# Side-chain choices in a nanobody against the ATP synthase epsilon chain

This site on the ATP synthase epsilon chain from Planctomycetota mixes hydrophobic side chains with acidic ones, mostly along beta strands. A binder has to cover the nonpolar surface while leaving the carboxylates either water or a hydrogen-bonding partner.

Target sequence: MTKTFDLEIITPMKTVFKGLVKNITAMGTQGSFGILIDHAPFITELQTSILTIKDEKDSTVSFAVDGGFFEMVANKAIVLADSCVTKEEIDIVKVREEKRSAEEALSKEEARGQKEHVMATLKRAETWLSLANK

Starting nanobody: EVQLVESGGGLVQPGGSLTLSCAASGFTYPIYLMAWYRQAPGKKRELVAGVFRAGTTYYMDSVKGRFTISRDNAKNSVYLQMNSLRAEDTAVYYCAAIKIGEDGSYAKYWGQGTLVTVSS

Folding the sequences together gives this model.
Amino acid sequence: MTKTFDLEIITPMKTVFKGLVKNITAMGTQGSFGILIDHAPFITELQTSILTIKDEKDSTVSFAVDGGFFEMVANKAIVLADSCVTKEEIDIVKVREEKRSAEEALSKEEARGQKEHVMATLKRAETWLSLANK
Amino acid sequence: EVQLVESGGGLVQPGGSLTLSCAASGFTYPIYLMAWYRQAPGKKRELVAGVFRAGTTYYMDSVKGRFTISRDNAKNSVYLQMNSLRAEDTAVYYCAAIKIGEDGSYAKYWGQGTLVTVSS
């Protein structure tokens, strides 16, 4: 039987998820990673990306994450995310406008040095839309 | 309420060393994570090193083997020993602390920053 471990996904505003999971797949700054029960202590910063879990019923649940940390210690996993949403929480119209605004700002940044901020905003919007379209 | 005070920044030649210190005060709950971030001009703030409540440490790739983070729980302080400094380590270094609240949220606190300049 595949054993489960605890996961909490916490943002500054609320806990987005708390429950038992069989695995976690996510994107850290050093590459993608997968976590199972009895994993050695592991910590990483998370990239703007999709985080996926398999729950105790073998269903796949996905979250869009922007910023934050992942820690696995003693079979307890914690995600501290700056922003984290489920598919159902995404206001697609608003996010499309955010993407369009970022794209316009990026084209204007050819002569300015704030390209990294605008690109990060664009990556977040693209990640949110990719989750909404799954 | 919570205050983070950094010290130890300064001007140093390539190959040199510095120790950054951060003292935390005003906590009513254990600190989950104490960390050092840095921000160079025109770049986003990036995580350099962190130490979690369980004692596990994290380092960004470019500082592994050169930087050592440590934590003194009795003083609520975190330290960053920086050795073999390079020009690319030039940045404002920020201390950060994360506290997880009983209400299922977390709070992140920042210090004011301390400048590290590595220049030949």
């Amino acid at each position: 039987m595949t054993k489960t471990f605890d996961l909490e996904i916490i943002t500054p505003m609320k806990t987005v998820f708390k429950g038992l999971v069989k695995n976690i797949t996510a994107m850290g700054t050093q590459g993608s990673f997968g976590i199972l029960i009895d994993h050695a202590p592991f910590i990483t910063e998370l990239q703007t990306s999709i985080l996926t879990i398999k729950d105790e019923k073998d269903s796949t649940v996905s979250f869009a994450v922007d910023g934050g940390f992942f820690e696995m210690v003693a079979n307890k996993a914690i995600v501290l995310a700056d922003s984290c949403v489920t598919k159902e929480e995404i206001d697609i119209v608003k996010v499309r406008e955010e993407k369009r605004s970022a794209e316009e700002a990026l084209s204007k940044e050819e002569a300015r040095g704030q390209k990294e901020h605008v690109m990060a905003t664009l990556k977040r919007a693209e990640t949110w839309l990719s989750l909404a379209n799954k | 309420e919570v205050q983070l005070v950094e010290s130890g920044g300064g001007l140093v030649q390539p190959g040199g060393s510095l120790t950054l210190s951060c003292a935390a005060s005003g906590f009513t709950y254990p600190i989950y994570l104490m960390a050092w971030y840095r921000q160079a001009p025109g770049k986003k703030r990036e995580l350099v090193a962190g130490v979690f409540r369980a004692g596990t440490t994290y380092y960004m790739d470019s500082v592994k083997g050169r930087f050592t983070i440590s934590r003194d729980n009795a003083k609520n302080s975190v330290y960053l020993q920086m050795n073999s400094l390079r020009a690319e380590d030039t940045a404002v270094y920020y201390c950060a602390a994360i506290k997880i609240g009983e209400d299922g949220s977390y709070a992140k606190y920042w210090g004011q920053g301390t400048l590290v300049t590595v220049s030949s």

All structures and binding outcomes here were computed, not measured. Residues are numbered sequentially along each chain, not by an antibody scheme, and all mutations are in the binder.

1. The first variant was Gly104Thr + Lys108Tyr, in CDR3. Gly104 hydrogen-bonded through its backbone to target Thr15, and Lys108 formed a salt bridge with target Asp82. Together, the changes greatly decreased predicted affinity, and the starting design remained the current lead. No reliable complex emerged. Restricting the glycine backbone or removing the charge pair could each have been responsible.

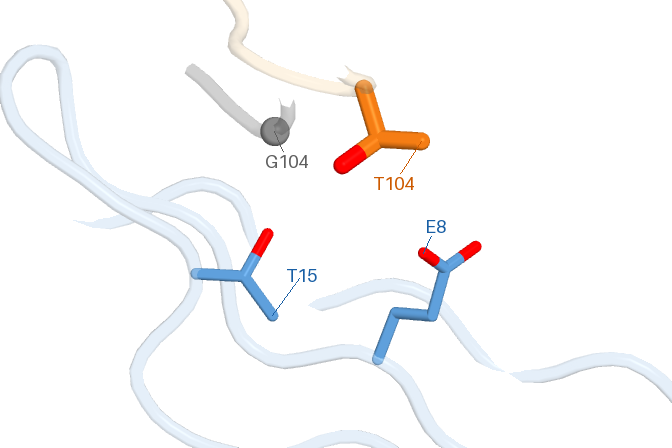
Gly104Thr laid onto the earlier pose near target Glu8 and Thr15, with the old residue gray, the new one orange and the target's residues blue. Only one of the repeated predictions is pictured each time, with dashes for its possible hydrogen bonds; the text counts only contacts that most of the models share.

2. Ser105Leu enlarged a CDR3 residue that only grazed the target from Ile10 to Lys14. Relative to the current lead, predicted affinity was neither appreciably raised nor lowered, and serine stayed. Leucine lay against target Met13 and Lys14, and binder Tyr106 gained a hydrogen bond to the backbone of target Asp82. However, binder Gly104 lost its bonds to target Thr15, and binder Ile100 left target Leu80, so gains and losses probably cancelled.

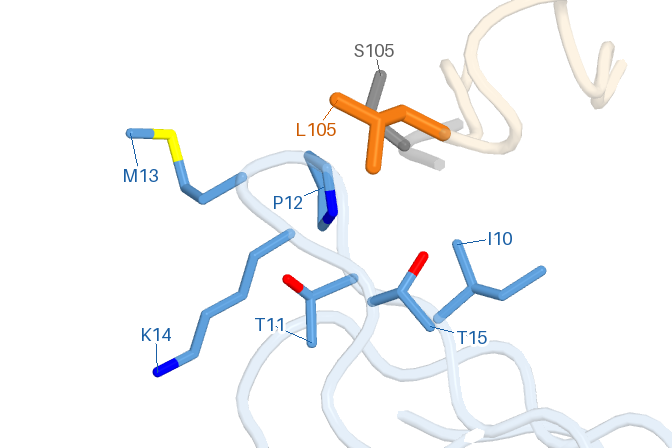
Ser105Leu beside target residues Ile10 to Thr15.

3. Thr56Leu replaced a CDR2 residue resting on target Ile43. When it was introduced, modelled binding improved, and the variant became the current lead. Leucine kept that contact and also reached target Pro41 and Val73. Its longer, wholly nonpolar side chain probably covered this hydrophobic patch better.

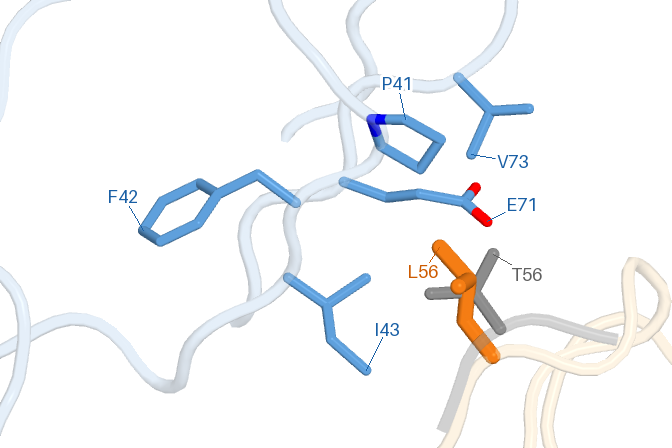
Thr56Leu with target Pro41, Ile43 and Val73.

4. Leu56Trp exchanged the leucine spanning target Pro41, Ile43 and Val73 for an aromatic residue. The binder was now predicted to bind far less readily, so leucine was kept. The variant could not be placed with confidence, which suggests that the patch had no room for a rigid indole.

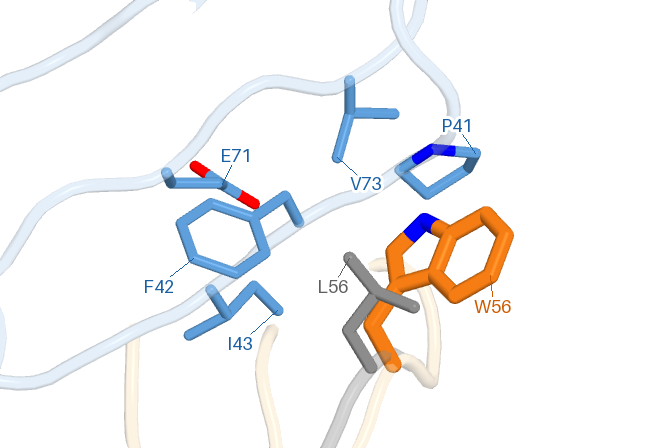
Leu56Trp with target Pro41, Ile43 and Val73.

5. Tyr106His altered a CDR3 residue nestled against target Ile10, Thr11, Pro12, Leu80 and Ala81. The tyrosine also hydrogen-bonded to target Asp82 and the backbones of Thr11 and Ala81. The model suggested that the mutation left affinity far lower than before, and it was dropped. No dependable binding geometry was found. Histidine was probably too short and polar to supply both the packing and the hydrogen bonds.

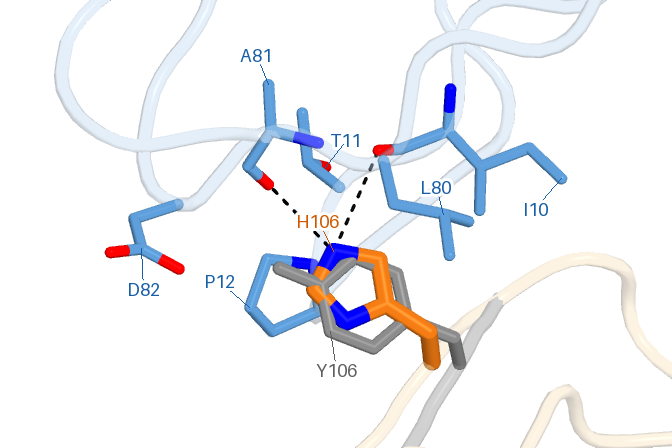
Tyr106His among target Ile10 to Pro12 and Leu80 to Asp82.

6. Tyr32Gln changed a CDR1 residue that hydrogen-bonded to target Glu71 and leaned on Glu71, Ile78 and Leu80. The change decreased predicted affinity, and tyrosine was retained. Glutamine preserved the hydrogen bond but not the packing, and binder Ile98 also lost contact with target Leu80. The ring's nonpolar surface therefore seemed to matter beyond the polar bond.

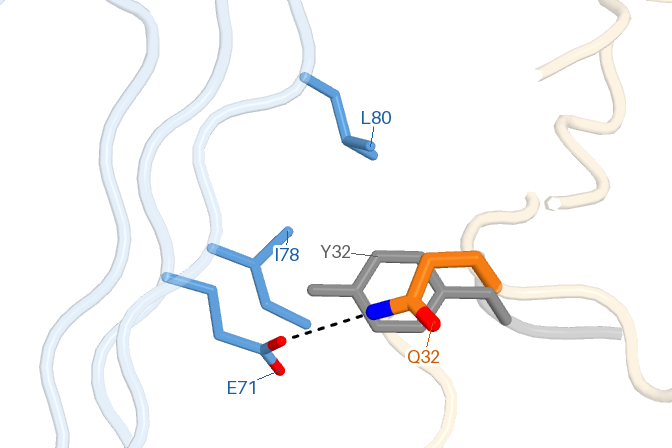
Tyr32Gln with target Glu71, Ile78 and Leu80.

7. Leu56Ile swapped the leucine on target Pro41, Ile43 and Val73 for its isomer. Relative to the current lead, computed affinity was lowered, so leucine stayed. Isoleucine touched the same residues, but hydrogen bonds from binder Tyr58 to target Thr29 and binder Asp61 to target Gln30 disappeared. Branching next to the backbone, a feature shared with threonine, may have shifted this stretch of the binder.

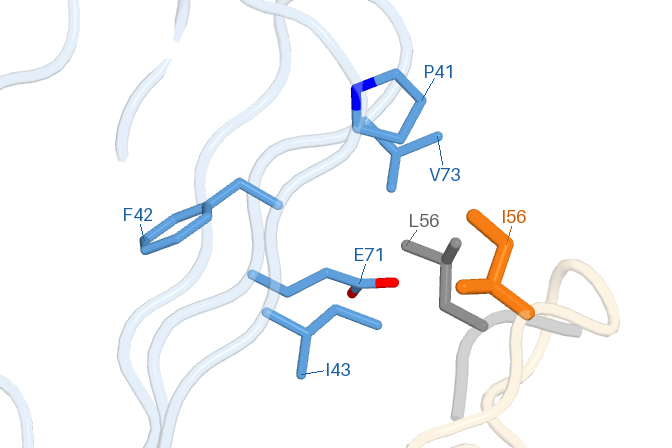
Leu56Ile with target Pro41, Ile43 and Val73.

8. Ala54Val + Tyr59Leu changed CDR2 residues that only brushed target Glu71 and Gln30, respectively. The binder was now expected to bind less readily, and neither mutation was kept. Val54 had no persistent contact, and Leu59 remained marginal. Binder Tyr58 lost its packing against target Thr44, and binder Tyr106 its backbone bond to target Thr11. The harm appeared indirect and could not be assigned to either mutation.

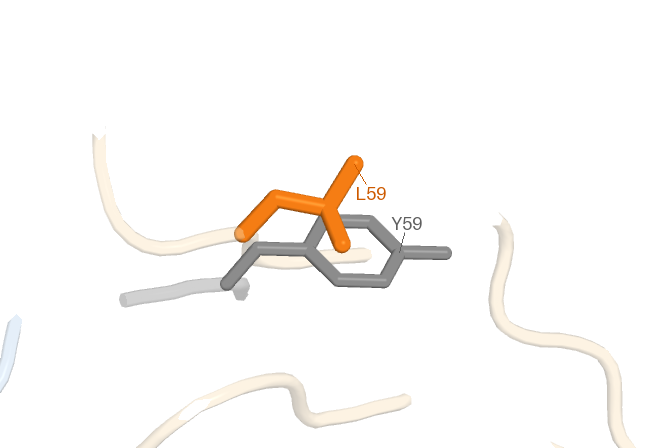
Tyr59Leu, with no target residue close enough to be drawn.

9. Tyr106Ile put an aliphatic residue in place of the tyrosine linking the target segments around Thr11 and Ala81. When it entered the current lead, predicted binding declined steeply, and tyrosine stayed. The modelled complex was too uncertain to interpret. As with histidine, the likely problem was losing tyrosine's combination of ring, reach and hydroxyl.

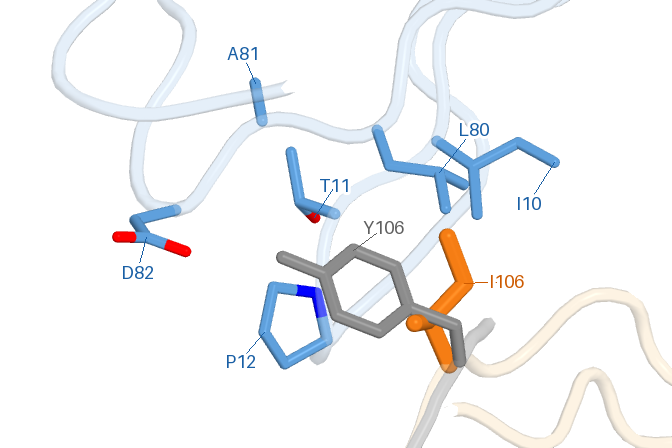
Tyr106Ile laid onto the earlier pose, among target Ile10 to Pro12 and Leu80 to Asp82.

10. Ser105Phe + Tyr106Val replaced both the serine skimming target Ile10 to Lys14 and the tyrosine bonded to target Thr11, Ala81 and Asp82. The model suggested that the pair left affinity far lower, and it was discarded. No trustworthy arrangement resulted. Given the other substitutions at 106, losing tyrosine was the likelier cause, although phenylalanine was not tested alone.

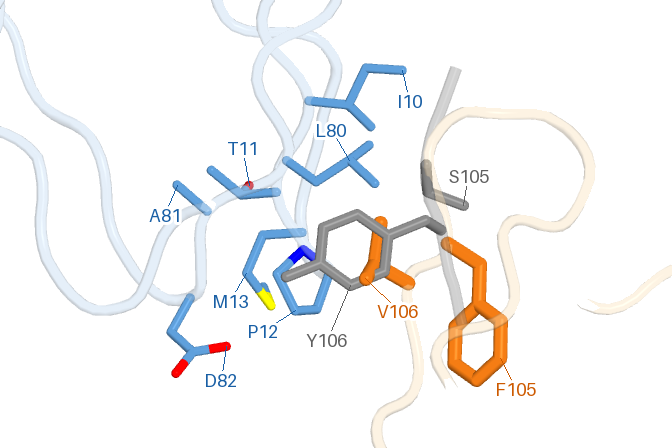
Ser105Phe + Tyr106Val near target Ile10 to Met13 and Leu80 to Asp82.

11. Tyr58Leu changed a CDR2 residue that hydrogen-bonded to target Thr29 and lay against Ile43 and Thr44. The change increased predicted affinity and was carried forward. Leucine gave up the hydrogen bond but kept the packing and reached target Phe69. Binder Phe52 also gained contact with Phe69, while binder Asp61 lost its packing against target Gln30. Better coverage of the target's phenyl ring plausibly outweighed the losses.

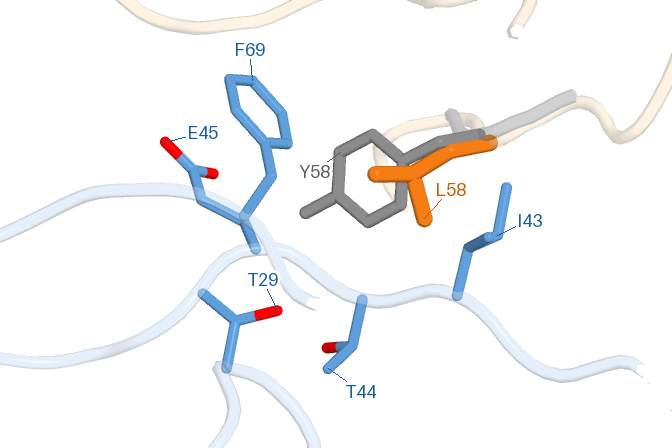
Tyr58Leu with target Thr29, Ile43, Thr44 and Phe69.

12. Tyr32Lys + Leu58Trp replaced the tyrosine on target Glu71, Ile78 and Leu80 and the leucine on target Ile43, Thr44 and Phe69. Relative to the current lead, predicted affinity was greatly lowered, and the pair was set aside. The binder found no convincing placement. Losing the ring at 32, crowding at 58, or both could have been the cause.

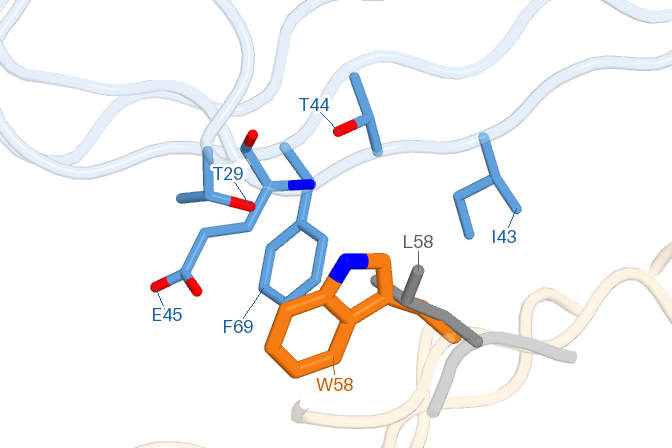
Leu58Trp with target Ile43, Thr44 and Phe69.

13. Phe52Asp + Ala54Asn changed a CDR2 ring touching target Ile43, Phe69 and Glu71, along with the alanine just reaching Glu71. With both introduced, modelled binding held roughly steady, and the current lead was unchanged. Asp52 kept only the contact with target Glu71, bringing like charges together, while Asn54 found no lasting partner. Binder Leu56 gained target Phe42, but binder Ile100 and Ser105 lost target Ile10 and Met13, respectively. These contacts did not explain the tolerance.

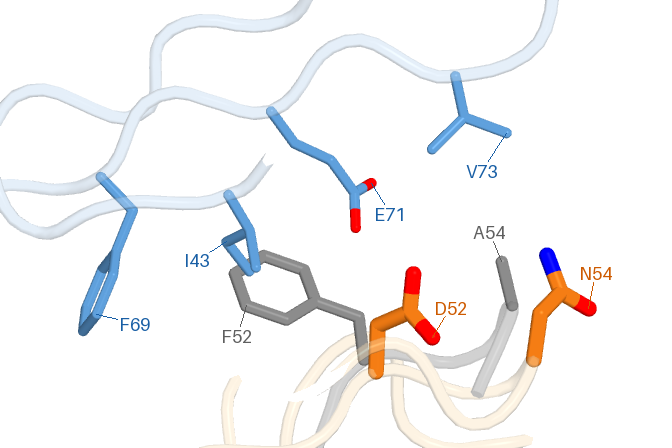
Phe52Asp + Ala54Asn with target Ile43, Phe69, Glu71 and Val73.

14. Phe52Asp alone removed the same ring from target Ile43, Phe69 and Glu71. The binder was predicted to bind about as before, and phenylalanine stayed. Aspartate again sat beside the acidic Glu71. Binder Leu56 reached target Phe42, and binder Asp61 and Lys64 engaged target Gln30 through packing and a hydrogen bond, respectively, which may have compensated.

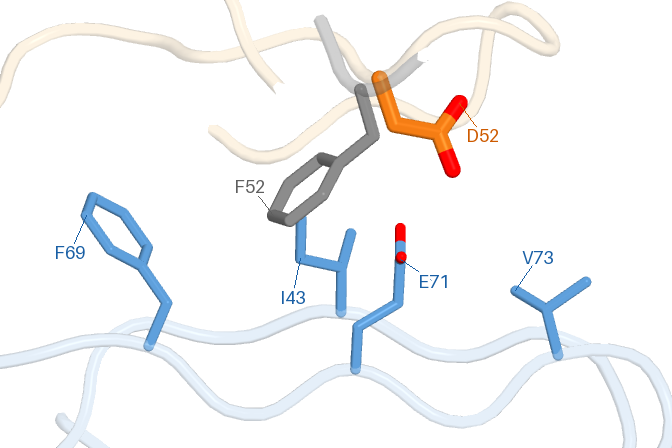
Phe52Asp with target Ile43, Phe69, Glu71 and Val73.

15. Ala54Ser + Gly101Leu changed the alanine at the fringe of target Glu71 and a CDR3 glycine with no consistent target contact. The model suggested that the pair left affinity higher than before, and both were kept. Ser54 hydrogen-bonded to target Glu71, Leu101 made no lasting contact, and binder Ser105 settled against target Pro12. A small hydroxyl may have suited the carboxylate, which neither valine nor asparagine had engaged. Leu101 might also have shaped its loop, so neither mutation could be credited alone.

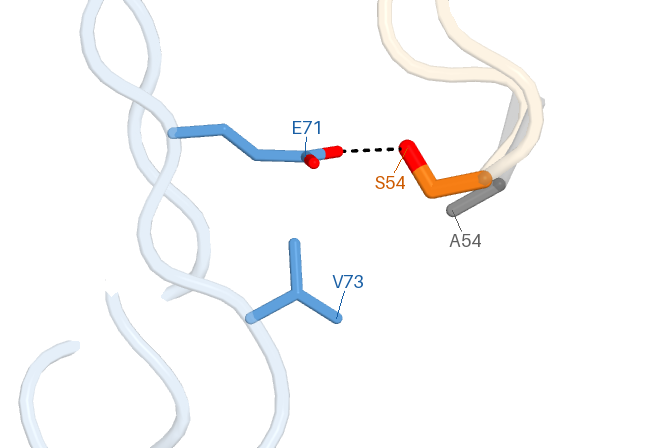
Ala54Ser with target Glu71 and Val73.

The best design overall carried Ala54Ser + Thr56Leu + Tyr58Leu + Gly101Leu. It was predicted to bind far better than the start, with a confidently modelled interface.

Final nanobody: EVQLVESGGGLVQPGGSLTLSCAASGFTYPIYLMAWYRQAPGKKRELVAGVFRSGLTLYMDSVKGRFTISRDNAKNSVYLQMNSLRAEDTAVYYCAAIKILEDGSYAKYWGQGTLVTVSS

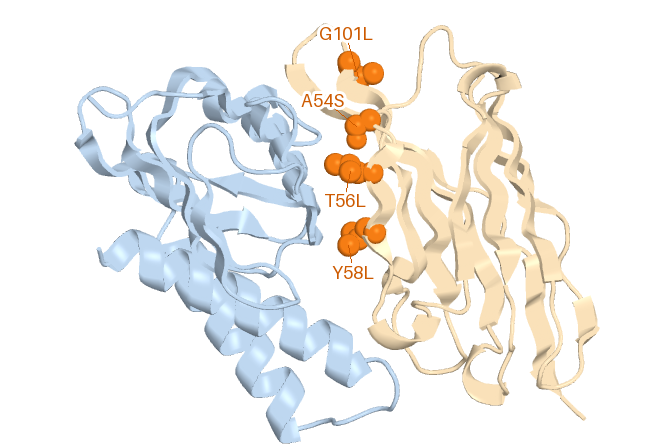
The whole final complex, with the target pale blue, the binder pale orange and the side chains that differ from the start as orange spheres.

Against this target, the predictions favored tyrosine at binder positions 106 and 32, each combining nonpolar packing with a hydrogen bond to a target acid, Asp82 and Glu71 respectively. They favored leucine at binder position 56, over target Pro41 and Ile43, and at 58, over target Thr44 and Phe69. Binder Ser54, bonded to target Glu71, was favored as a pair with Leu101, while positions 52 and 105 tolerated the single substitutions tried. The predictions argued against replacing either tyrosine, placing a very bulky or beta-branched residue at 56, and the binder combinations Gly104Thr + Lys108Tyr and Ala54Val + Tyr59Leu.